The target was the nucleotidyltransferase domain protein from Sporomusaceae.

Target sequence: MAMDLLKAKDNEHVALAELKKRVQEKTAVAKVVVFGSVARGEATEDSDLDVLILTEEQISYSEETSIFDIAFFVNLEYDTNISVVVVPKEKWESPVWSLLPLHQAIAREGIAV

Starting nanobody, numbered sequentially along the chain: EVQLVESGGGLVQPGGSLTLSCAASGFTVSLNNMAWYRQAPGKKRELVAAIFLGGSAMYMDSVKGRFTISRDNAKNSVYLQMNSLRAEDTAVYYCARVDRSSAKVASWGQGTLVTVSS

This is the structural model for those sequences.
Amino acid sequence: MAMDLLKAKDNEHVALAELKKRVQEKTAVAKVVVFGSVARGEATEDSDLDVLILTEEQISYSEETSIFDIAFFVNLEYDTNISVVVVPKEKWESPVWSLLPLHQAIAREGIAV
Amino acid sequence: EVQLVESGGGLVQPGGSLTLSCAASGFTVSLNNMAWYRQAPGKKRELVAAIFLGGSAMYMDSVKGRFTISRDNAKNSVYLQMNSLRAEDTAVYYCARVDRSSAKVASWGQGTLVTVSS
Repeated sequence: MAMDLLKAKDNEHVALAELKKRVQEKTAVAKVVVFGSVARGEATEDSDLDVLILTEEQISYSEETSIFDIAFFVNLEYDTNISVVVVPKEKWESPVWSLLPLHQAIAREGIAV
Repeated sequence: EVQLVESGGGLVQPGGSLTLSCAASGFTVSLNNMAWYRQAPGKKRELVAAIFLGGSAMYMDSVKGRFTISRDNAKNSVYLQMNSLRAEDTAVYYCARVDRSSAKVASWGQGTLVTVSS
């Protein structure tokens, strides 16, 4: 599994699985990708766990807020520091977005979970 | 000074109900995420429920459908309505102010004991 390649803390592995499950219950998720220092294997004890969530469709402000609330609750439950970026797949795959430094970094270093 | 004062704990029979109150001072409850935690004897402190800035609430599976977290902004207070209590709900219950950016508890109350026993 791609999560086996991720060098994250034990609680972070459990938290990621739970985050993915709960978000999928709220909206159609195309992909969940870990990026940043954890994905690069450079994380310290204080590092955030940076997560990109690609949704299949555009989502409402209310749906987006629900995703952020889910991540916050998971952080409380598992004592983690997940930071979430939520982007519709169509926007993420657009020419403008594909030129952004963050997009290129995630394409290079991201780990699908 | 930030203070959280819990009240309403006590001895209750299985299947019974109890309302816990948390009076807050030194900060505004409606501008913070608030949570209830509990700690049973010999166990780690665990999350029970949280209420977010927008007023939505989330619950651990073990209490979902039985417990309700709420707040009263005029009284600067948070509540936990506990119904259908079970022996495994026996614990010291703590009100907590959660840091908005880090999802870490910034302030704890002293706790209030709930004992569910025949």

All structures and binding effects below are model predictions, and experiments might show otherwise.

The first mutant was N33H+S102N. Binder N33, in CDR1, lay against target F72, while S102, in CDR3, only grazed target N81. The pair improved predicted affinity and was carried forward. H33 and N102 kept the same partners. A histidine ring may suit the phenylalanine better than an amide does, but neither mutation was tested alone.

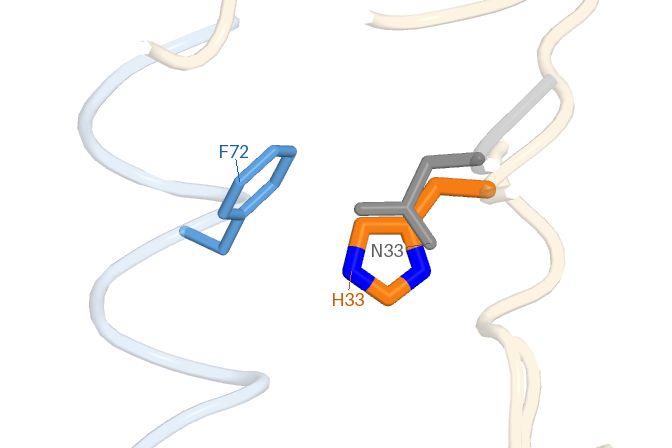
N33H beside target F72, with the old side chain in gray, the new one in orange and the target in blue. Dashes in these pictures mark polar contacts in a single prediction; the text follows the consensus of the predictions, so the two can differ.

G54S added a side chain at a CDR2 position with no stable contact to the target. In our computational screen, it was predicted to strengthen binding, and it joined the best design so far. S54 formed a hydrogen bond to target D69, and the likely benefit was this additional donor for the carboxylate.

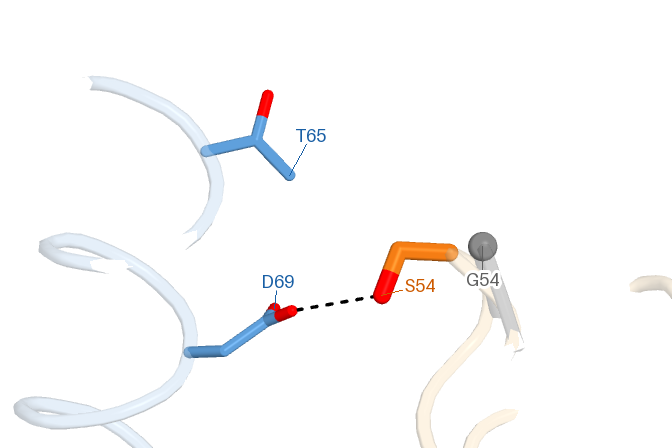
G54S with target T65 and D69.

M58V+A103Q changed a CDR2 methionine that touched target D69, I70 and F73, and a CDR3 alanine that touched target F72, N75 and L76. Its effect was to reduce modelled binding, and it was set aside. V58 reached only F73, while Q103 hydrogen-bonded to target N75 and N81 but left L76. Binder M60 also lost target F73 and E77. Binder Y59 and D61 gained polar contacts with target R22 and K21, respectively, although D61 also approached the like-charged target E18. The new polar contacts apparently did not make up for the lost packing.

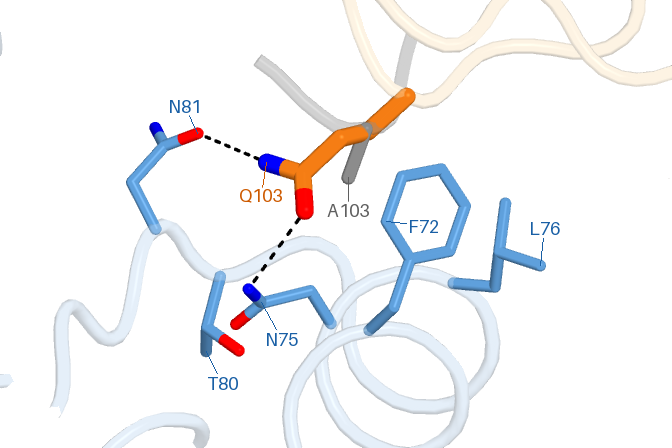
A103Q with target F72, N75, L76, T80 and N81.

In L31S+N102M, binder L31 of CDR1 had no consistent partner, and N102 only brushed target N81. Predicted affinity stayed about the same, and the pair was not kept. S31 remained unengaged and M102 lightly touched target F72, suggesting that both positions were peripheral.

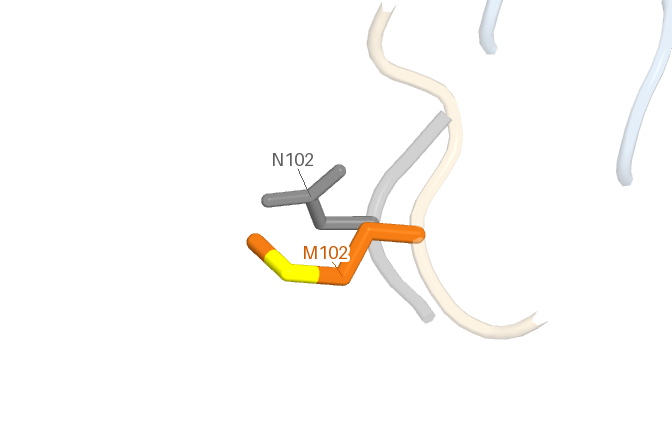
N102M, with no target residue close enough to be drawn.

M58R+Y59G replaced the methionine lying across target D69, I70 and F73, together with its CDR2 neighbor, which skimmed F73. The mutant was predicted to bind far more weakly than the best design so far. R58 retained I70 and F73 but lost D69 despite its opposite charge, and G59 stayed in marginal contact with F73. A charge beside hydrophobic residues, a more flexible backbone, or both could have been responsible.

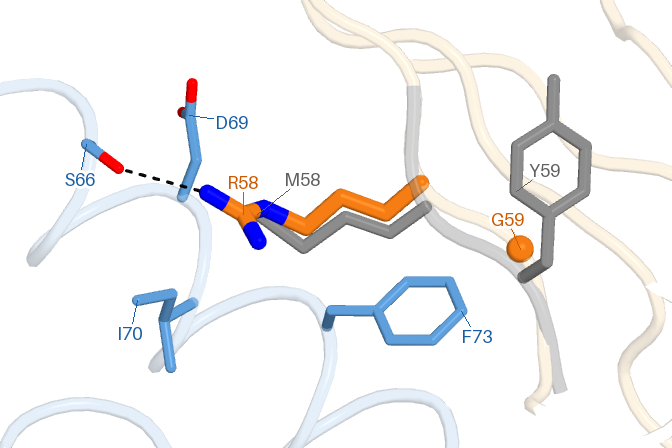
M58R+Y59G with target S66, D69, I70 and F73.

F52Y+M58Y placed two tyrosines in CDR2, where F52 had contacted target D69, F72 and F73, and M58 had contacted D69, I70 and F73. The result was a large drop in computed binding. No reliable bound pose emerged, so new contacts could not be assigned. The added hydroxyls or bulk may have fitted poorly against the target helix.

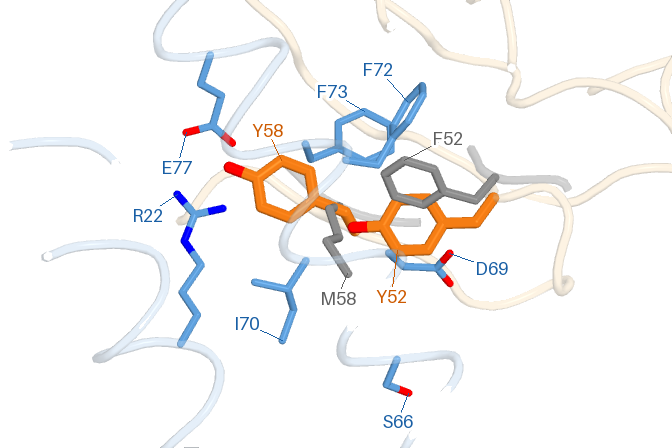
F52Y+M58Y with target residues including D69, I70, F72 and F73.

H33Y enlarged the CDR1 ring that rested on target F72. It weakened predicted affinity, and histidine was retained. Y33 still met F72, but the hydrogen bond from binder S54 to target D69 disappeared. The larger ring may have disturbed the neighboring CDR2 loop.

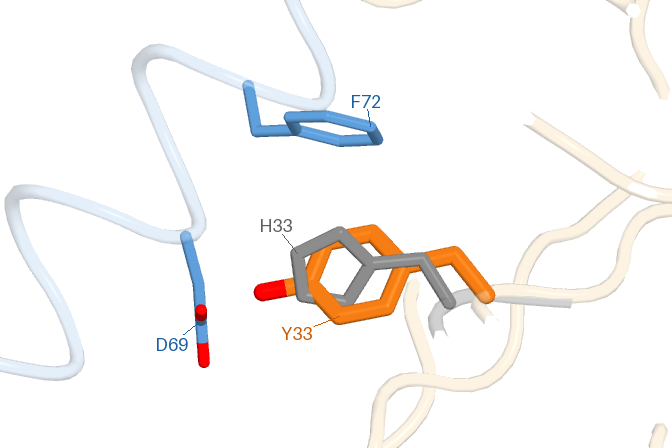
H33Y with target D69 and F72.

F52V removed the CDR2 ring that contacted target D69, F72 and F73. In the screen, it was predicted to leave binding essentially unchanged, and F52 was kept. V52 reached the same residues in a shifted pose. Binder H33 gained target D69, binder L53 gained target T65, and binder A50 moved from F73 to F72, while framework L47 lost target F73 and E77. These gains and losses plausibly offset each other.

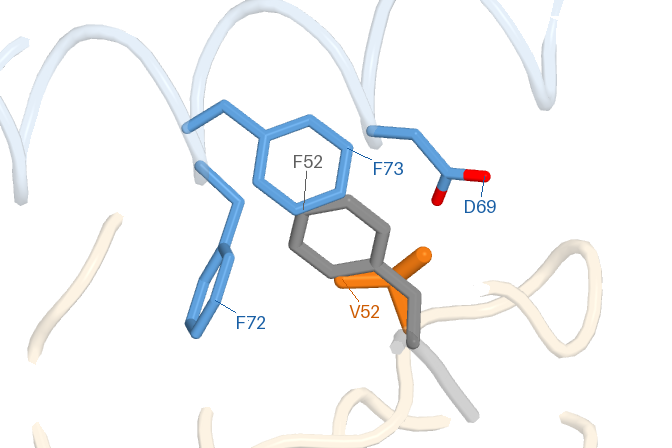
F52V with target D69, F72 and F73.

F52R+A103G replaced the same ring and removed the CDR3 methyl group that sat against target F72, N75 and L76. The net effect was reduced binding in the model. R52 formed a salt bridge with target D69 and kept F72 but lost F73, while G103 only grazed L76. Binder S54 lost its hydrogen bond to D69, and binder M58 exchanged target I70 for F72. The salt bridge seemed insufficient to cover these losses, although either mutation could have contributed.

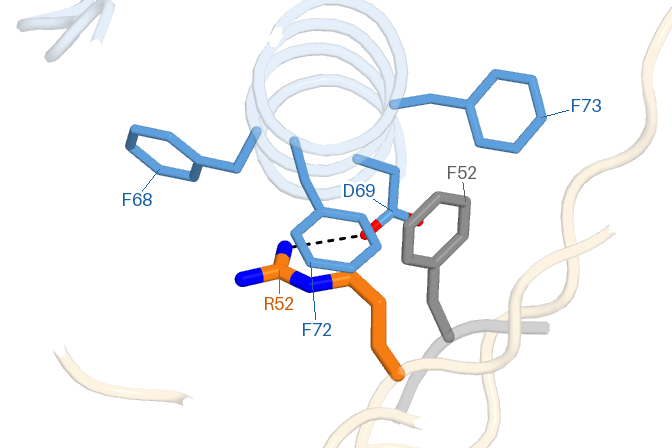
F52R with target F68, D69, F72 and F73.

A50M lengthened a small CDR2 side chain that faced target F73. Predicted affinity fell, and the alanine stayed. M50 touched both target F72 and F73, but binder F52 and M60 lost F73, and binder S54 no longer bonded to target D69. Binder D61 paired with target K21 while nearing the acidic target E18. The methionine probably crowded its neighbors away from their partners.

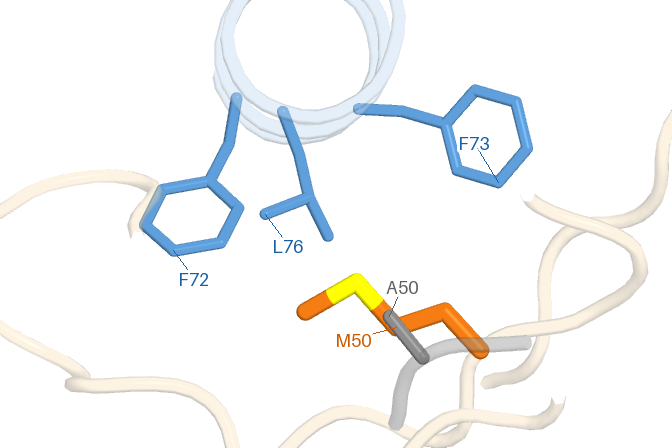
A50M with target F72, F73 and L76.

A103G was next made alone, at the alanine adjoining target F72, N75 and L76. It was predicted to weaken binding and was not adopted. G103 kept only faint contact with F72 and L76. The methyl group appeared to fill a useful space, and glycine may also have loosened CDR3. This mutation could therefore account for at least part of the F52R+A103G result.

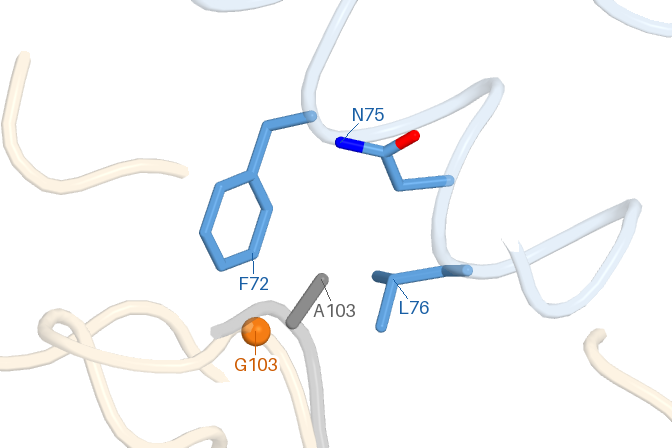
A103G with target F72, N75 and L76.

S54Y replaced the CDR2 serine that hydrogen-bonded to target D69. What it did was reduce predicted binding. Y54 made no lasting contact with the target. Tyrosine also carries a hydroxyl, but probably held it too far from the backbone to meet the same carboxylate.

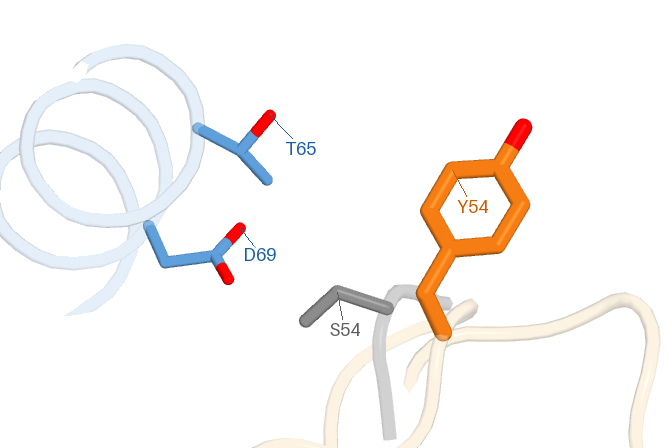
S54Y with target T65 and D69.

M58I exchanged the methionine spanning target D69, I70 and F73 for a branched residue of similar size. It greatly weakened predicted affinity. The binder could not be placed with confidence, leaving no contacts to explain the result. Every mutant that replaced M58 fared worse, consistent with a need for its flexible, unbranched, nonpolar chain, but only this one isolated the position.

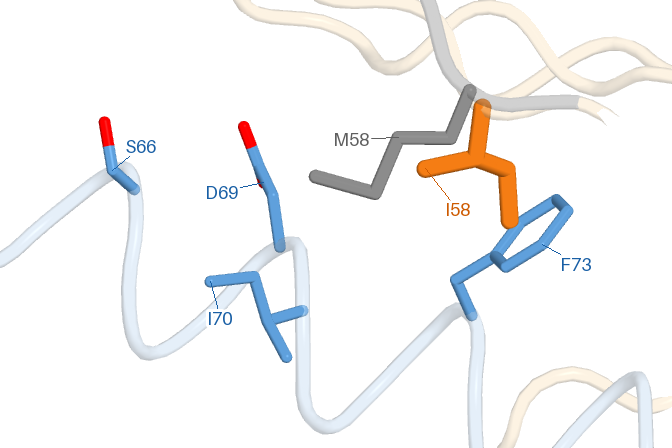
M58I laid onto the earlier design's pose, with target S66, D69, I70 and F73.

D99I+A103L altered CDR3, where D99 had skimmed target F72 and A103 had contacted F72, N75 and L76. The screen predicted much weaker binding. I99 had no stable partner, and L103 kept F72 and N75 but not L76. Binder V98 lost F72, and binder K104 lost its salt bridge to target D79, suggesting that one or both mutations had unseated the loop.

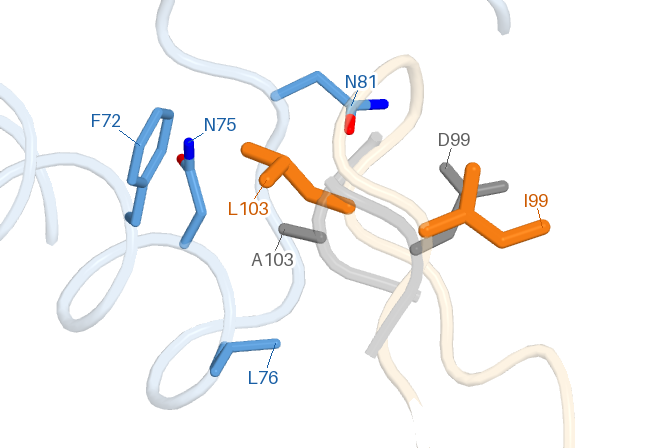
D99I+A103L with target F72, N75, L76 and N81.

R100V removed a charged CDR3 side chain in marginal contact with target F72. It left modelled binding much as it was and was not carried forward. V100 touched F72 just as lightly, so neither charge nor length seemed to matter much here.

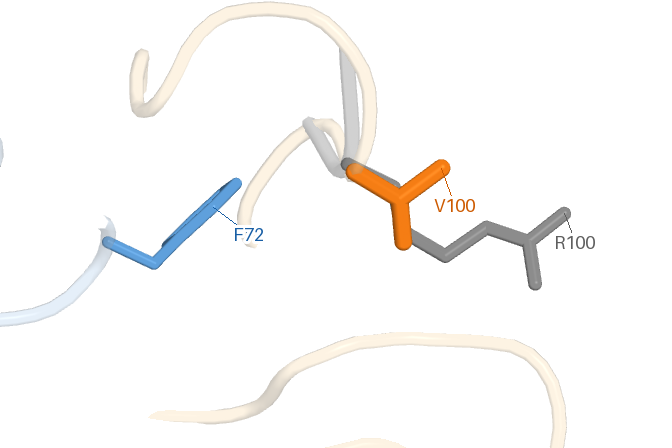
R100V with target F72.

S56H+V98F changed a CDR2 serine that hydrogen-bonded to target D69 and a CDR3 valine that lay against target F72 and L76. Predicted affinity fell sharply. H56 had no consistent partner, F98 kept only F72, and the pose shifted. Binder L47 lost target F73 and E77, binder A50 moved from F73 to F72, binder M58 gained L76, and binder K104 gained a salt bridge to target D48. The missing hydrogen bond and the bulk of the new rings were both plausible causes.

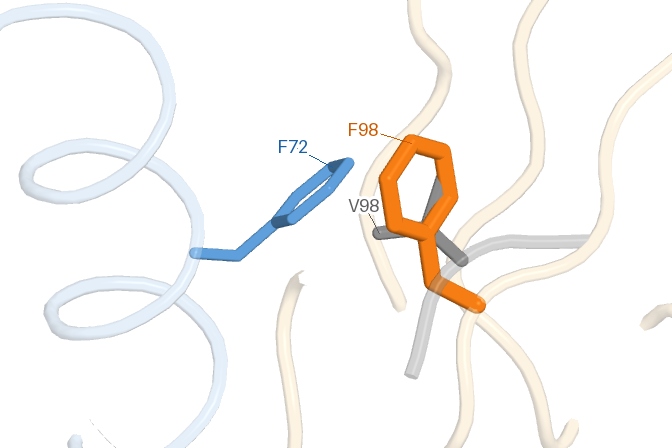
V98F with target F72, with the old binder laid onto the new pose.

V98L extended the same valine, next to target F72 and L76, by one carbon. It was predicted to strengthen binding and became the best design so far. L98 kept both partners, while binder L47 lost target E77. The contacts alone did not explain the gain, although leucine may have filled the space between the hydrophobic side chains more completely.

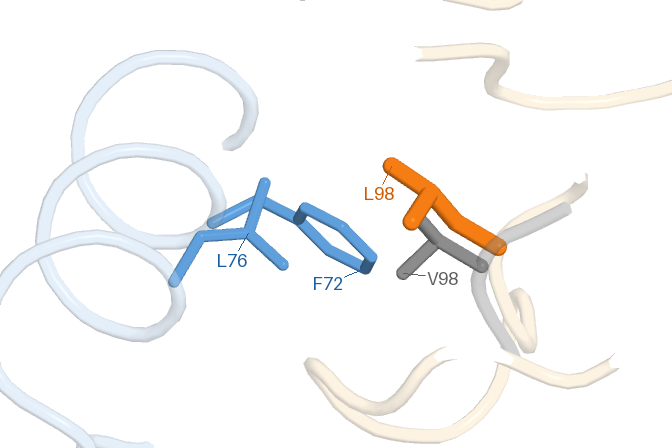
V98L with target F72 and L76.

A103L was then made alone, enlarging the alanine that met target F72, N75 and L76. Its effect was a large reduction in predicted binding, and it was rejected. L103 retained only F72, and binder L98 lost its own contact with that ring. Leucine was probably too large for the site and displaced its neighbor.

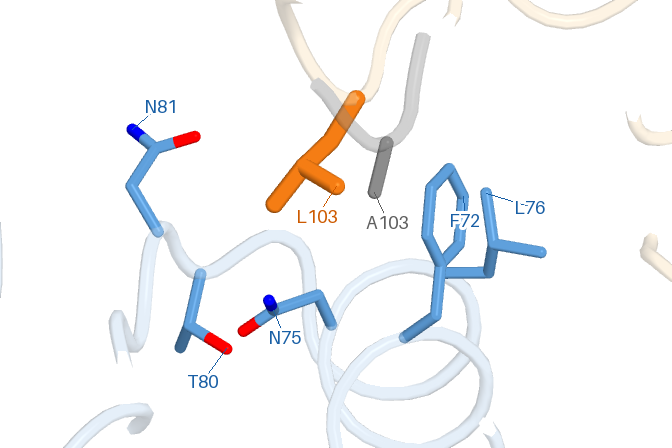
A103L with target F72, N75, L76, T80 and N81.

The best design overall was N33H+G54S+V98L+S102N. It was predicted to bind far better than the starting nanobody, and its interface was modelled with confidence.

Final sequence: EVQLVESGGGLVQPGGSLTLSCAASGFTVSLNHMAWYRQAPGKKRELVAAIFLSGSAMYMDSVKGRFTISRDNAKNSVYLQMNSLRAEDTAVYYCARLDRSNAKVASWGQGTLVTVSS

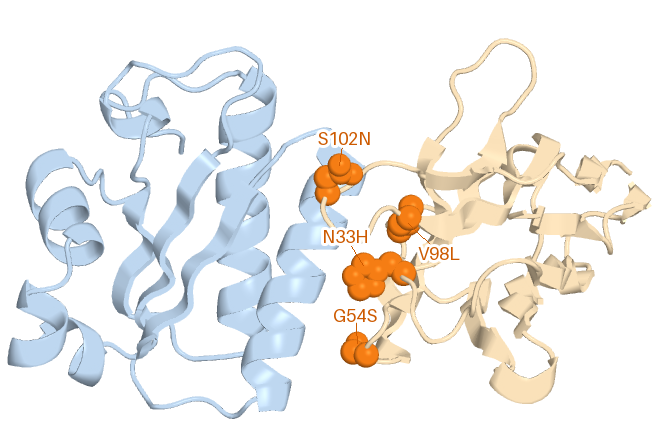
The final complex, with the target in pale blue, the binder in pale orange and the side chains that differ from the start as orange spheres.

Taken together, the predictions favored a binder that covered the hydrophobic helical surface of target I70, F72, F73 and L76 with closely fitted side chains. On the binder, this meant methionine at 58, leucine at 98, alanine at 50 and 103, and histidine rather than tyrosine at 33, with framework L47 and M60 also lying against target F73. Binder position 52 accepted either phenylalanine or valine, the latter in a shifted pose, while positions 31, 100 and 102 appeared tolerant of the changes tried.

Beside this surface, the favored design met target D69 with short hydrogen-bond donors, binder S54 and S56, and met target D79 with binder K104. The predictions argued against replacing binder M58, shrinking or enlarging A103, and adding bulk at 50 or 54. Rings at 56 and 98 were also disfavored, though they were tested only together. New polar contacts did not improve predicted binding when they came at the expense of packing against the target helix.